Nanobody mutations at the surface of a PIN domain protein

The starting design was a 123-residue nanobody (VHH) modelled against a PIN domain-containing protein from the TACK group, with its CDR3 loop making most of the contact.

Target sequence: MPLIELDVLLAFINRSDRYHEVASRVIGAAISDESYHLSSVALIEMSLIYRSRSMELELEEDLRLLLSLFNGRTTQLTPLEAMRSVWIRRKYGLSFFDSLHAASAMSLDSTIVSFDEAYDGVEELRRIDPREW

Starting nanobody: QVQLQESGGGLVQAGSSLRLACAATGSISGFDRQGWYRQAPGKQRGMVAIINDDGSTNYADSVKGRFTISRDNAKNTVYLQMNSLKPEDTATYYCHAKVYTRAGRGIQTQHYWGQGTQVTVSS

Predicted structure:
């Protein structure tokens, strides 16, 4: 299964996002396939972003929605992925969380669904642009 | 609404220095990262340098020790100091910003790109 990056999840949650319809098609396909898991790394990053903006109530509501749609299916962040993220960050210069997303995708099928072109520079990954889904 | 404008590119001889600037119009509050990417003809666009919201930086191996990224928050400007330029540094250089913005009760991820500035390094 591909890893669904936080930027797609956020576009899905926010109905006024210019990419909401595109993201909703991606999420709709993902939740109809019970093998898909919600990325725990994406939820951790989401939590930090919301907390830094005093959006804890919104965070709780949005986390409940996502967990309900995926029927509680989540990926795990393992020590191997933490180690790989260091190498990815050094080799490709990705940010802290983007390197973790890349490492998580490599533990899956090495495909990441994201609007972020930064992933195109990672030789081990294939990025799917949600606008091309 | 944010717009990014690069400046400082040009034609220089190998061994020279250039300083690129990326000025943002509008508010860049809540950014995740800003950075510089480059694309040479026939190649994919690649990361050169990034600066994260906590001030930490990352560089492509090919530019480590020669390039320095910095940010002036008062001017909403990100700089790339490029020293000891080589012909292989020849490319179009793009400024990029990844920003989280609040829209009502939600968060949006925004990616802003500049139009690019040409850097040409002759041997």
């Amino acid at each position: 299964m591909p890893l669904i990056e936080l930027d797609v999840l956020l576009a899905f949650i926010n109905r006024s996002d210019r990419y909401h319809e595109v993201a909703s098609r991606v999420i709709g396909a993902a939740i109809s396939d019970e093998s898909y898991h919600l990325s725990s790394v994406a939820l951790i990053e989401m939590s930090l972003i919301y907390r830094s903006r005093s959006m804890e109530l919104e965070l709780e509501e949005d986390l409940r929605l996502l967990l309900s749609l995926f029927n509680g299916r989540t990926t795990q962040l393992t020590p191997l992925e933490a180690m790989r993220s260091v190498w990815i960050r050094r080799k490709y210069g990705l940010s802290f969380f983007d390197s973790l997303h890349a490492a998580s995708a490599m533990s899956l099928d090495s495909t990441i669904v994201s609007f972020d072109e930064a992933y195109d520079g990672v030789e081990e990954l294939r990025r799917i642009d949600p606008r091309e889904w | 609404q944010v717009q990014l404008q690069e400046s400082g590119g040009g034609l220089v001889q190998a061994g020279s220095s250039l300083r690129l600037a990326c000025a943002a119009t509008g508010s860049i509050s809540g950014f995740d990262r800003q950075g510089w990417y480059r694309q040479a003809p026939g190649k994919q666009r690649g990361m050169v340098a990034i600066i994260n919201d906590d001030g930490s930086t990352n560089y492509a191996d090919s530019v480590k020790g020669r390039f320095t990224i910095s940010r002036d928050n008062a001017k909403n400007t990100v700089y790339l100091q490029m020293n000891s330029l080589k012909p292989e540094d020849t490319a179009t250089y793009y400024c990029h910003a990844k920003v989280y913005t609040r829209a009502g009760r939600g968060i949006q991820t925004q990616h802003y790109w500049g139009q690019g500035t040409q850097v040409t390094v002759s041997s």

With each chain numbered sequentially, nanobody Arg33 (CDR1) and Lys98 (CDR3) formed salt bridges with target Asp98 and Asp116. CDR3 residues Tyr100 and Ile107 covered the target's hydrophobic Leu10 and Ile49, while CDR2 lay against target Gly93 and Ser95. All structures and changes in binding were computed predictions, not laboratory measurements. Each round mutated the best design so far, called the template.

Round 1. Mutating asparagine 58 to glutamine in CDR2 left predicted binding essentially unchanged, and the template was kept. Asn58 had rested on target Gly93, whereas the longer amide only grazed target Arg89 and Leu94.

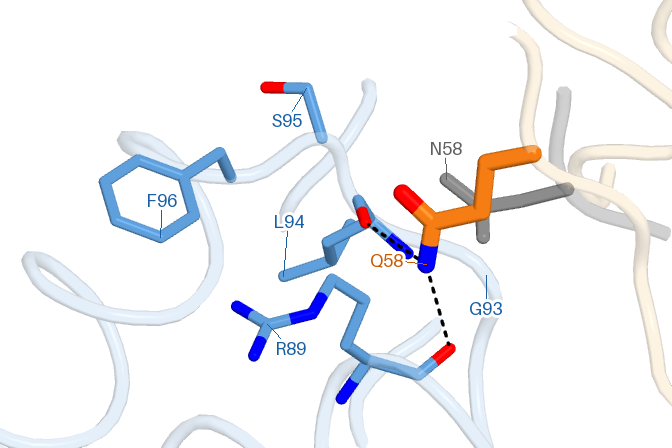
Asparagine 58 to glutamine near target Arg89, Gly93 and Leu94, with the old side chain gray, the new one orange and target residues blue. Throughout, dashed lines are the polar contacts of just the one model drawn; the text follows the consensus of the predictions, so the two can differ.

Round 2. Threonine 109 to valine and histidine 111 to tyrosine, both in CDR3, gave a better predicted binder, which became the template. Val109 lay against target Asp7 as threonine had. Tyr111 kept histidine's contact with target Asp116, adding a hydrogen bond to Asp7 and packing against Phe115. Its longer, hydroxyl-bearing side chain plausibly suited this acidic and aromatic patch, although neither mutation was tested alone.

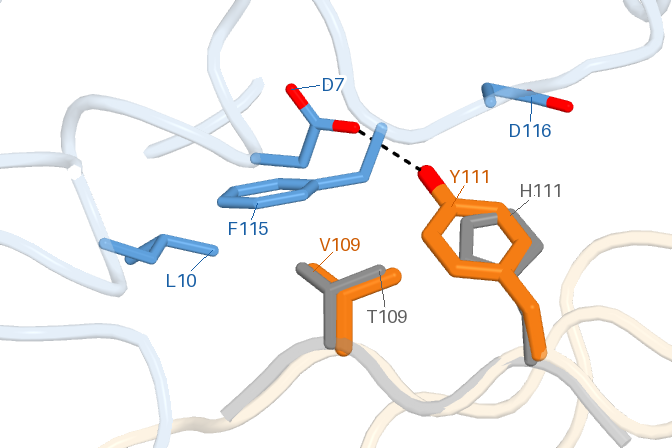
Histidine 111 to tyrosine and threonine 109 to valine near target Asp7, Phe115 and Asp116.

Round 3. Asparagine 58 to phenylalanine (CDR2), with tyrosine 100 to lysine and alanine 103 to arginine (CDR3), produced a better predicted binder, and all were carried forward. Lys100 replaced a hydrogen bond to target Glu45 with a salt bridge and still touched Ile49. Phe58 stayed on target Gly93, and Arg103 found no stable partner where alanine had brushed target Asn14. Charge pairing may have helped, but was not isolated.

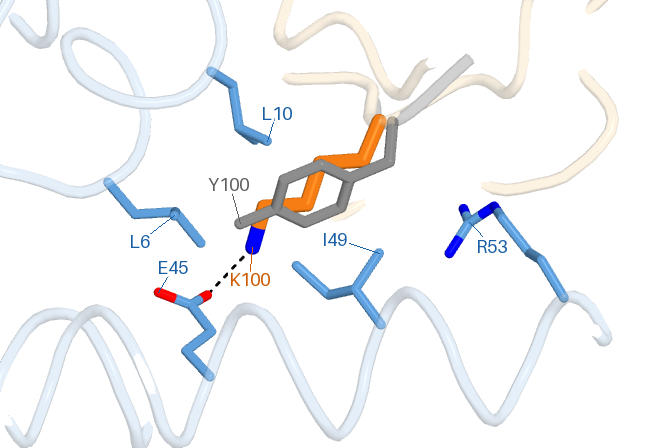
Tyrosine 100 to lysine near target Glu45, Ile49 and Arg53.

Round 4. Lysine 100 to asparagine, isoleucine 107 to leucine and tyrosine 111 to histidine, all in CDR3, made a far poorer predicted binder that was discarded. The complex could not be modelled reliably, leaving the new contacts unknown. The replaced residues had engaged target Glu45, the hydrophobic patch around Ile49, and Asp7, so several anchors may have weakened together.

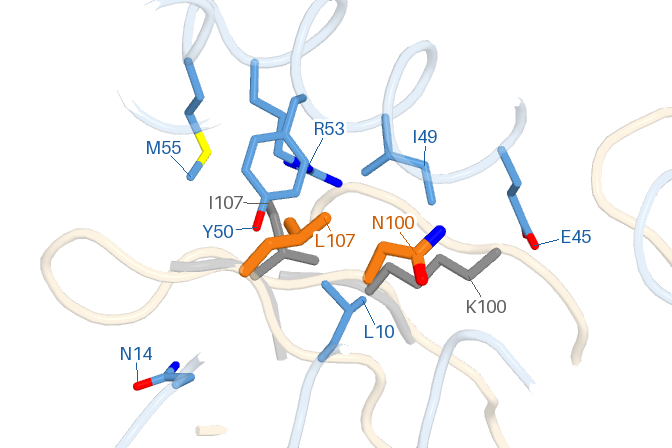
Isoleucine 107 to leucine and lysine 100 to asparagine near target Glu45, Ile49 and Tyr50.

Round 5. With isoleucine 50 to asparagine (CDR2) and arginine 105 to lysine (CDR3), the nanobody was a poorer predicted binder, and the template stood. Asn50 lost isoleucine's contact with target Gly93. Lys105 still touched target Glu58 but, despite its positive charge, lacked arginine's salt bridges to Glu61 and Asp62. Either loss could have mattered.

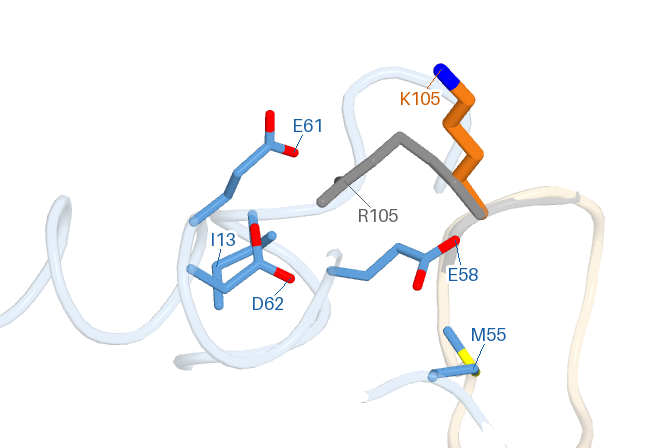
Arginine 105 to lysine near target Glu58, Glu61 and Asp62.

Round 6. Glutamine 108 to serine in CDR3 gave a comparable predicted binder and was not adopted. Serine hydrogen-bonded to target Asn14 and Asp17, which glutamine had only skimmed, and nanobody Arg103 gained bonds to the same loop. However, nanobody Arg102 lost its bonds to target Arg53 and Glu58, perhaps cancelling the gain.

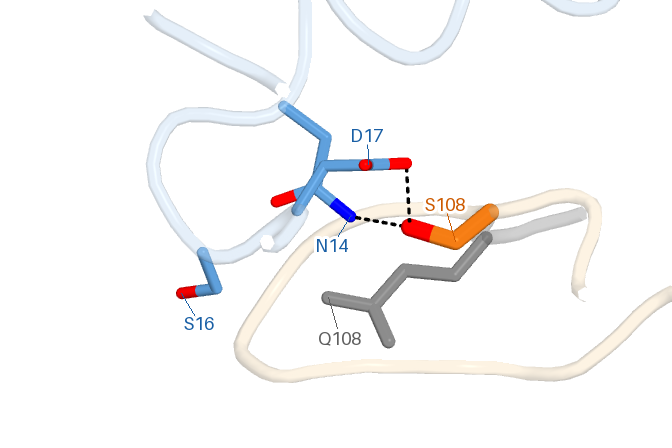
Glutamine 108 to serine near target Asn14, Ser16 and Asp17.

Round 7. Lysine 98 to arginine and isoleucine 107 to threonine in CDR3 yielded a much poorer predicted binder and were dropped. Arg98 preserved the salt bridges to target Asp98 and Asp116. Thr107 still touched target Leu10, Ile49 and Tyr50 but no longer reached Arg53 or Met55. A smaller, polar residue probably covered this largely hydrophobic patch less well, though arginine may also have contributed.

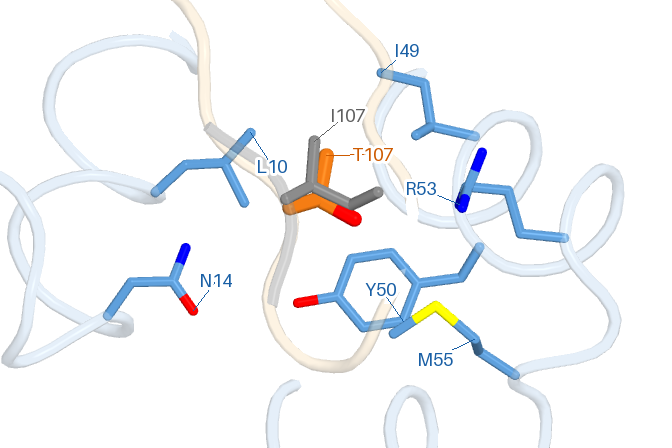
Isoleucine 107 to threonine near target Ile49, Tyr50 and Met55.

Round 8. Serine 29 to isoleucine (CDR1) with glutamine 108 to serine (CDR3) made a better predicted binder and the next template. Ile29 packed against target Arg53, where serine had made no lasting contact, and Ser108 again bonded to target Asn14 and Asp17. Since Ser108 alone had been neutral, the gain probably came from the added nonpolar contact of Ile29, by itself or together with Ser108.

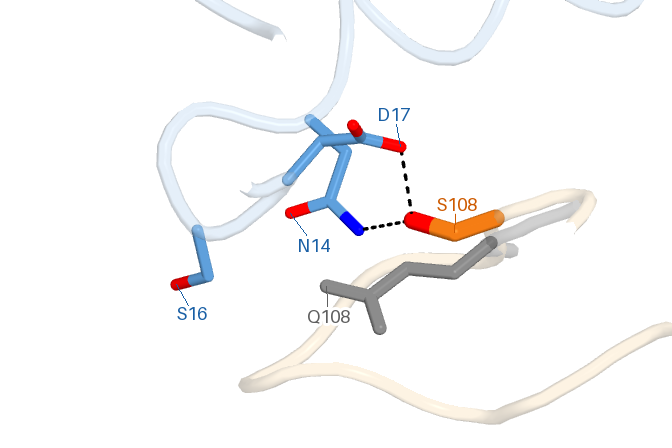
Glutamine 108 to serine beside target Asn14 and Asp17.

Round 9. Changing arginine 33 to lysine in CDR1 resulted in a poorer predicted binder, so arginine stayed. Both residues formed salt bridges with target Asp98 and Asp116, and local contacts therefore did not explain the result. Nanobody Lys100 lost its bridge to target Glu45, possibly reflecting a shift in how the binder sat.

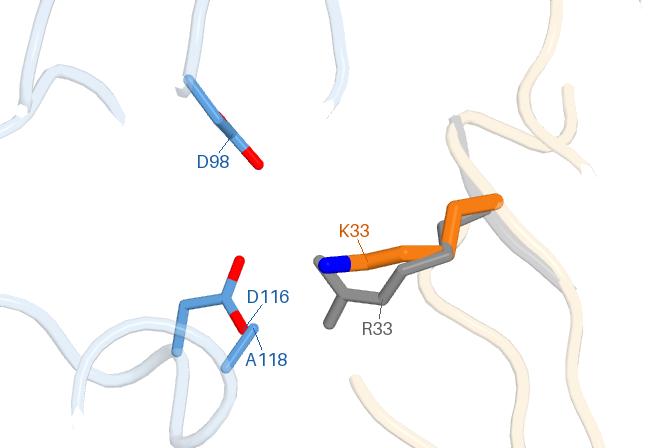
Arginine 33 to lysine near target Asp98 and Asp116.

Round 10. Asparagine 52 to aspartate (CDR2), with glycine 104 to aspartate and isoleucine 107 to methionine (CDR3), gave a far poorer predicted binder that was set aside. Position 52 traded a hydrogen bond to the target's Gly93 backbone and contact with Ser95 for a salt bridge to Arg89. Asp104 bonded to target Ser16, which glycine had only brushed, and Met107 kept target Ile49 but exchanged Met55 for Arg53. Added negative charge may have suited this acidic surface badly, although no mutation was isolated.

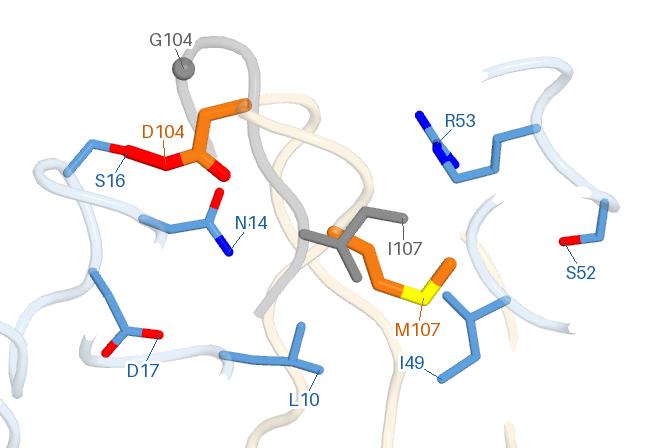
Isoleucine 107 to methionine and glycine 104 to aspartate near target Ser16, Ile49 and Arg53.

Round 11. Asparagine 52 to tryptophan (CDR2) and tyrosine 111 to lysine (CDR3) led to a much poorer predicted binder, leaving the template in place. No dependable binding arrangement emerged. Tryptophan may have been too bulky beside target Gly93 and Ser95, and lysine lacked the ring that had lain against target Phe115.

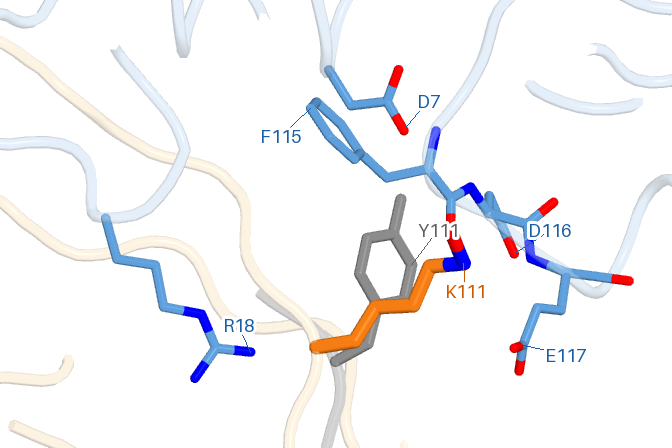
Tyrosine 111 to lysine near target Asp7, Phe115 and Asp116.

Round 12. Glycine 30 to serine in CDR1 produced a better predicted binder and was adopted. Glycine had no stable target contact, and serine only just reached target Ile49, while nanobody Lys100 gained packing against target Glu45. These small changes did not clearly explain the gain, though replacing a flexible glycine may have steadied the loop.

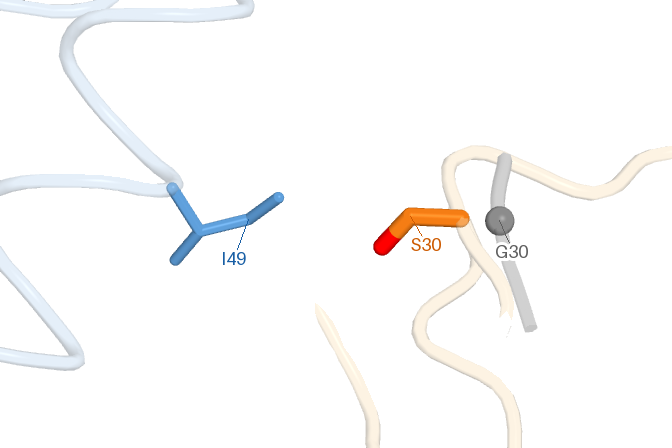
Glycine 30 to serine near target Ile49.

Round 13. Lengthening asparagine 52 to glutamine in CDR2 made a poorer predicted binder, so asparagine was retained. The contacts with target Gly93 and Ser95 persisted, but nanobody Lys100 no longer packed against target Glu45. The extra methylene may have displaced the binder slightly.

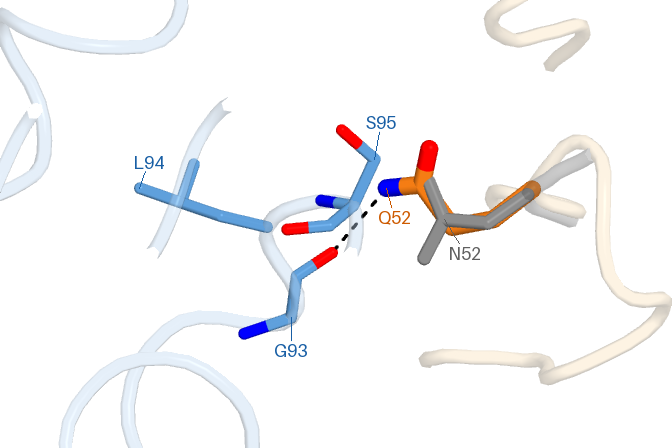
Asparagine 52 to glutamine near target Gly93 and Ser95.

Round 14. After mutation of lysine 100 to phenylalanine in CDR3, predicted binding was about level, and the template remained. The ring gave up the salt bridge to target Glu45 but extended packing from Glu45 and Ile49 to Leu6 and Leu10. Hydrophobic contact apparently compensated for the lost charge pair.

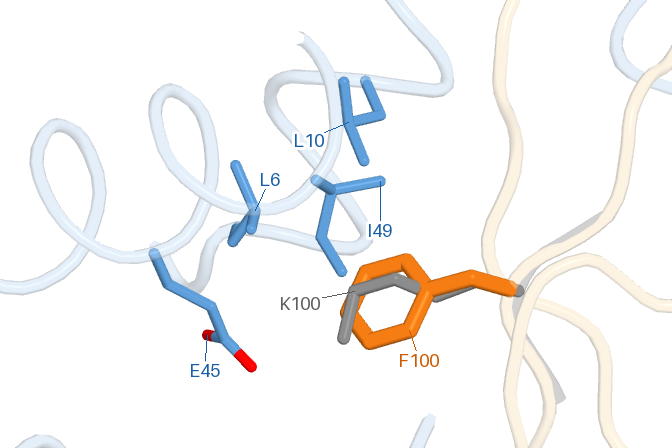
Lysine 100 to phenylalanine near target Leu6, Leu10, Glu45 and Ile49.

Round 15. Lysine 98 to histidine and glycine 106 to threonine in CDR3 gave a far poorer predicted binder and were rejected. The nanobody could not be placed with confidence. Shorter, mostly uncharged histidine was unlikely to reproduce lysine's salt bridges to target Glu5, Asp98 and Asp116. Threonine may also have strained the loop where glycine had grazed target Asn14.

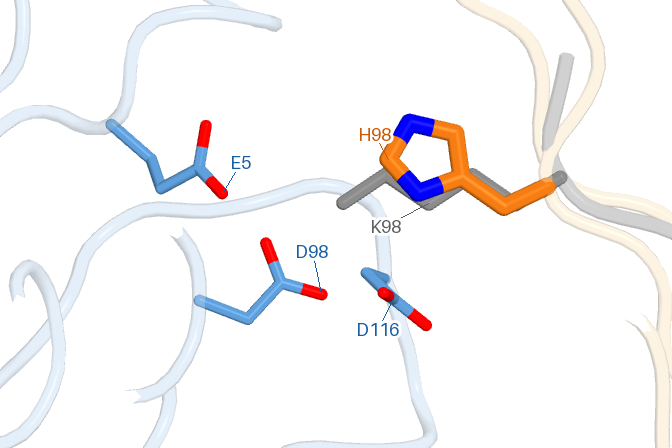
Lysine 98 to histidine near target Glu5, Asp98 and Asp116.

The best design was the round 12 template, a far better predicted binder than the start, with a confidently modelled interface. It carried Ile29, Ser30, Phe58, Lys100, Arg103, Ser108, Val109 and Tyr111.

Final nanobody: QVQLQESGGGLVQAGSSLRLACAATGSIISFDRQGWYRQAPGKQRGMVAIINDDGSTFYADSVKGRFTISRDNAKNTVYLQMNSLKPEDTATYYCHAKVKTRRGRGISVQYYWGQGTQVTVSS

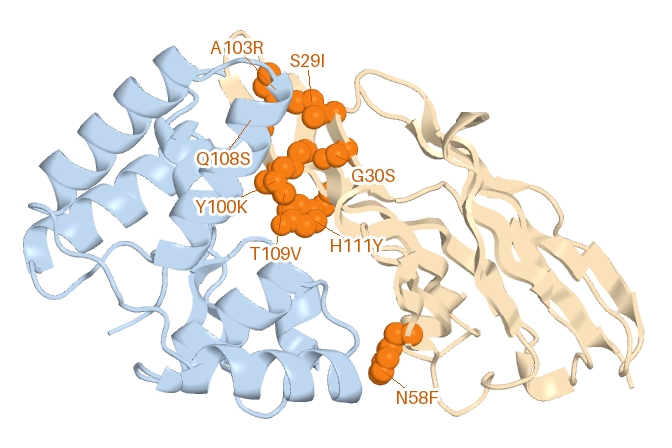
The final complex, with the target pale blue, the nanobody pale orange and side chains that differ from the start as orange spheres.

The predictions favored positive charge facing target Asp98 and Asp116, supplied by nanobody Arg33 and Lys98. They also favored hydrophobic cover around target Ile49 from nanobody Ile107 and Ile29, with either lysine or phenylalanine at position 100. Around these, the preferred nanobody had Tyr111 against target Asp7 and Phe115, the short amide of Asn52 against target Gly93, and serine at position 30. The predictions argued against even conservative changes at nanobody positions 33 and 52, and strongly against every tested combination that replaced Lys98, Ile107 or Tyr111, although those three were never replaced singly.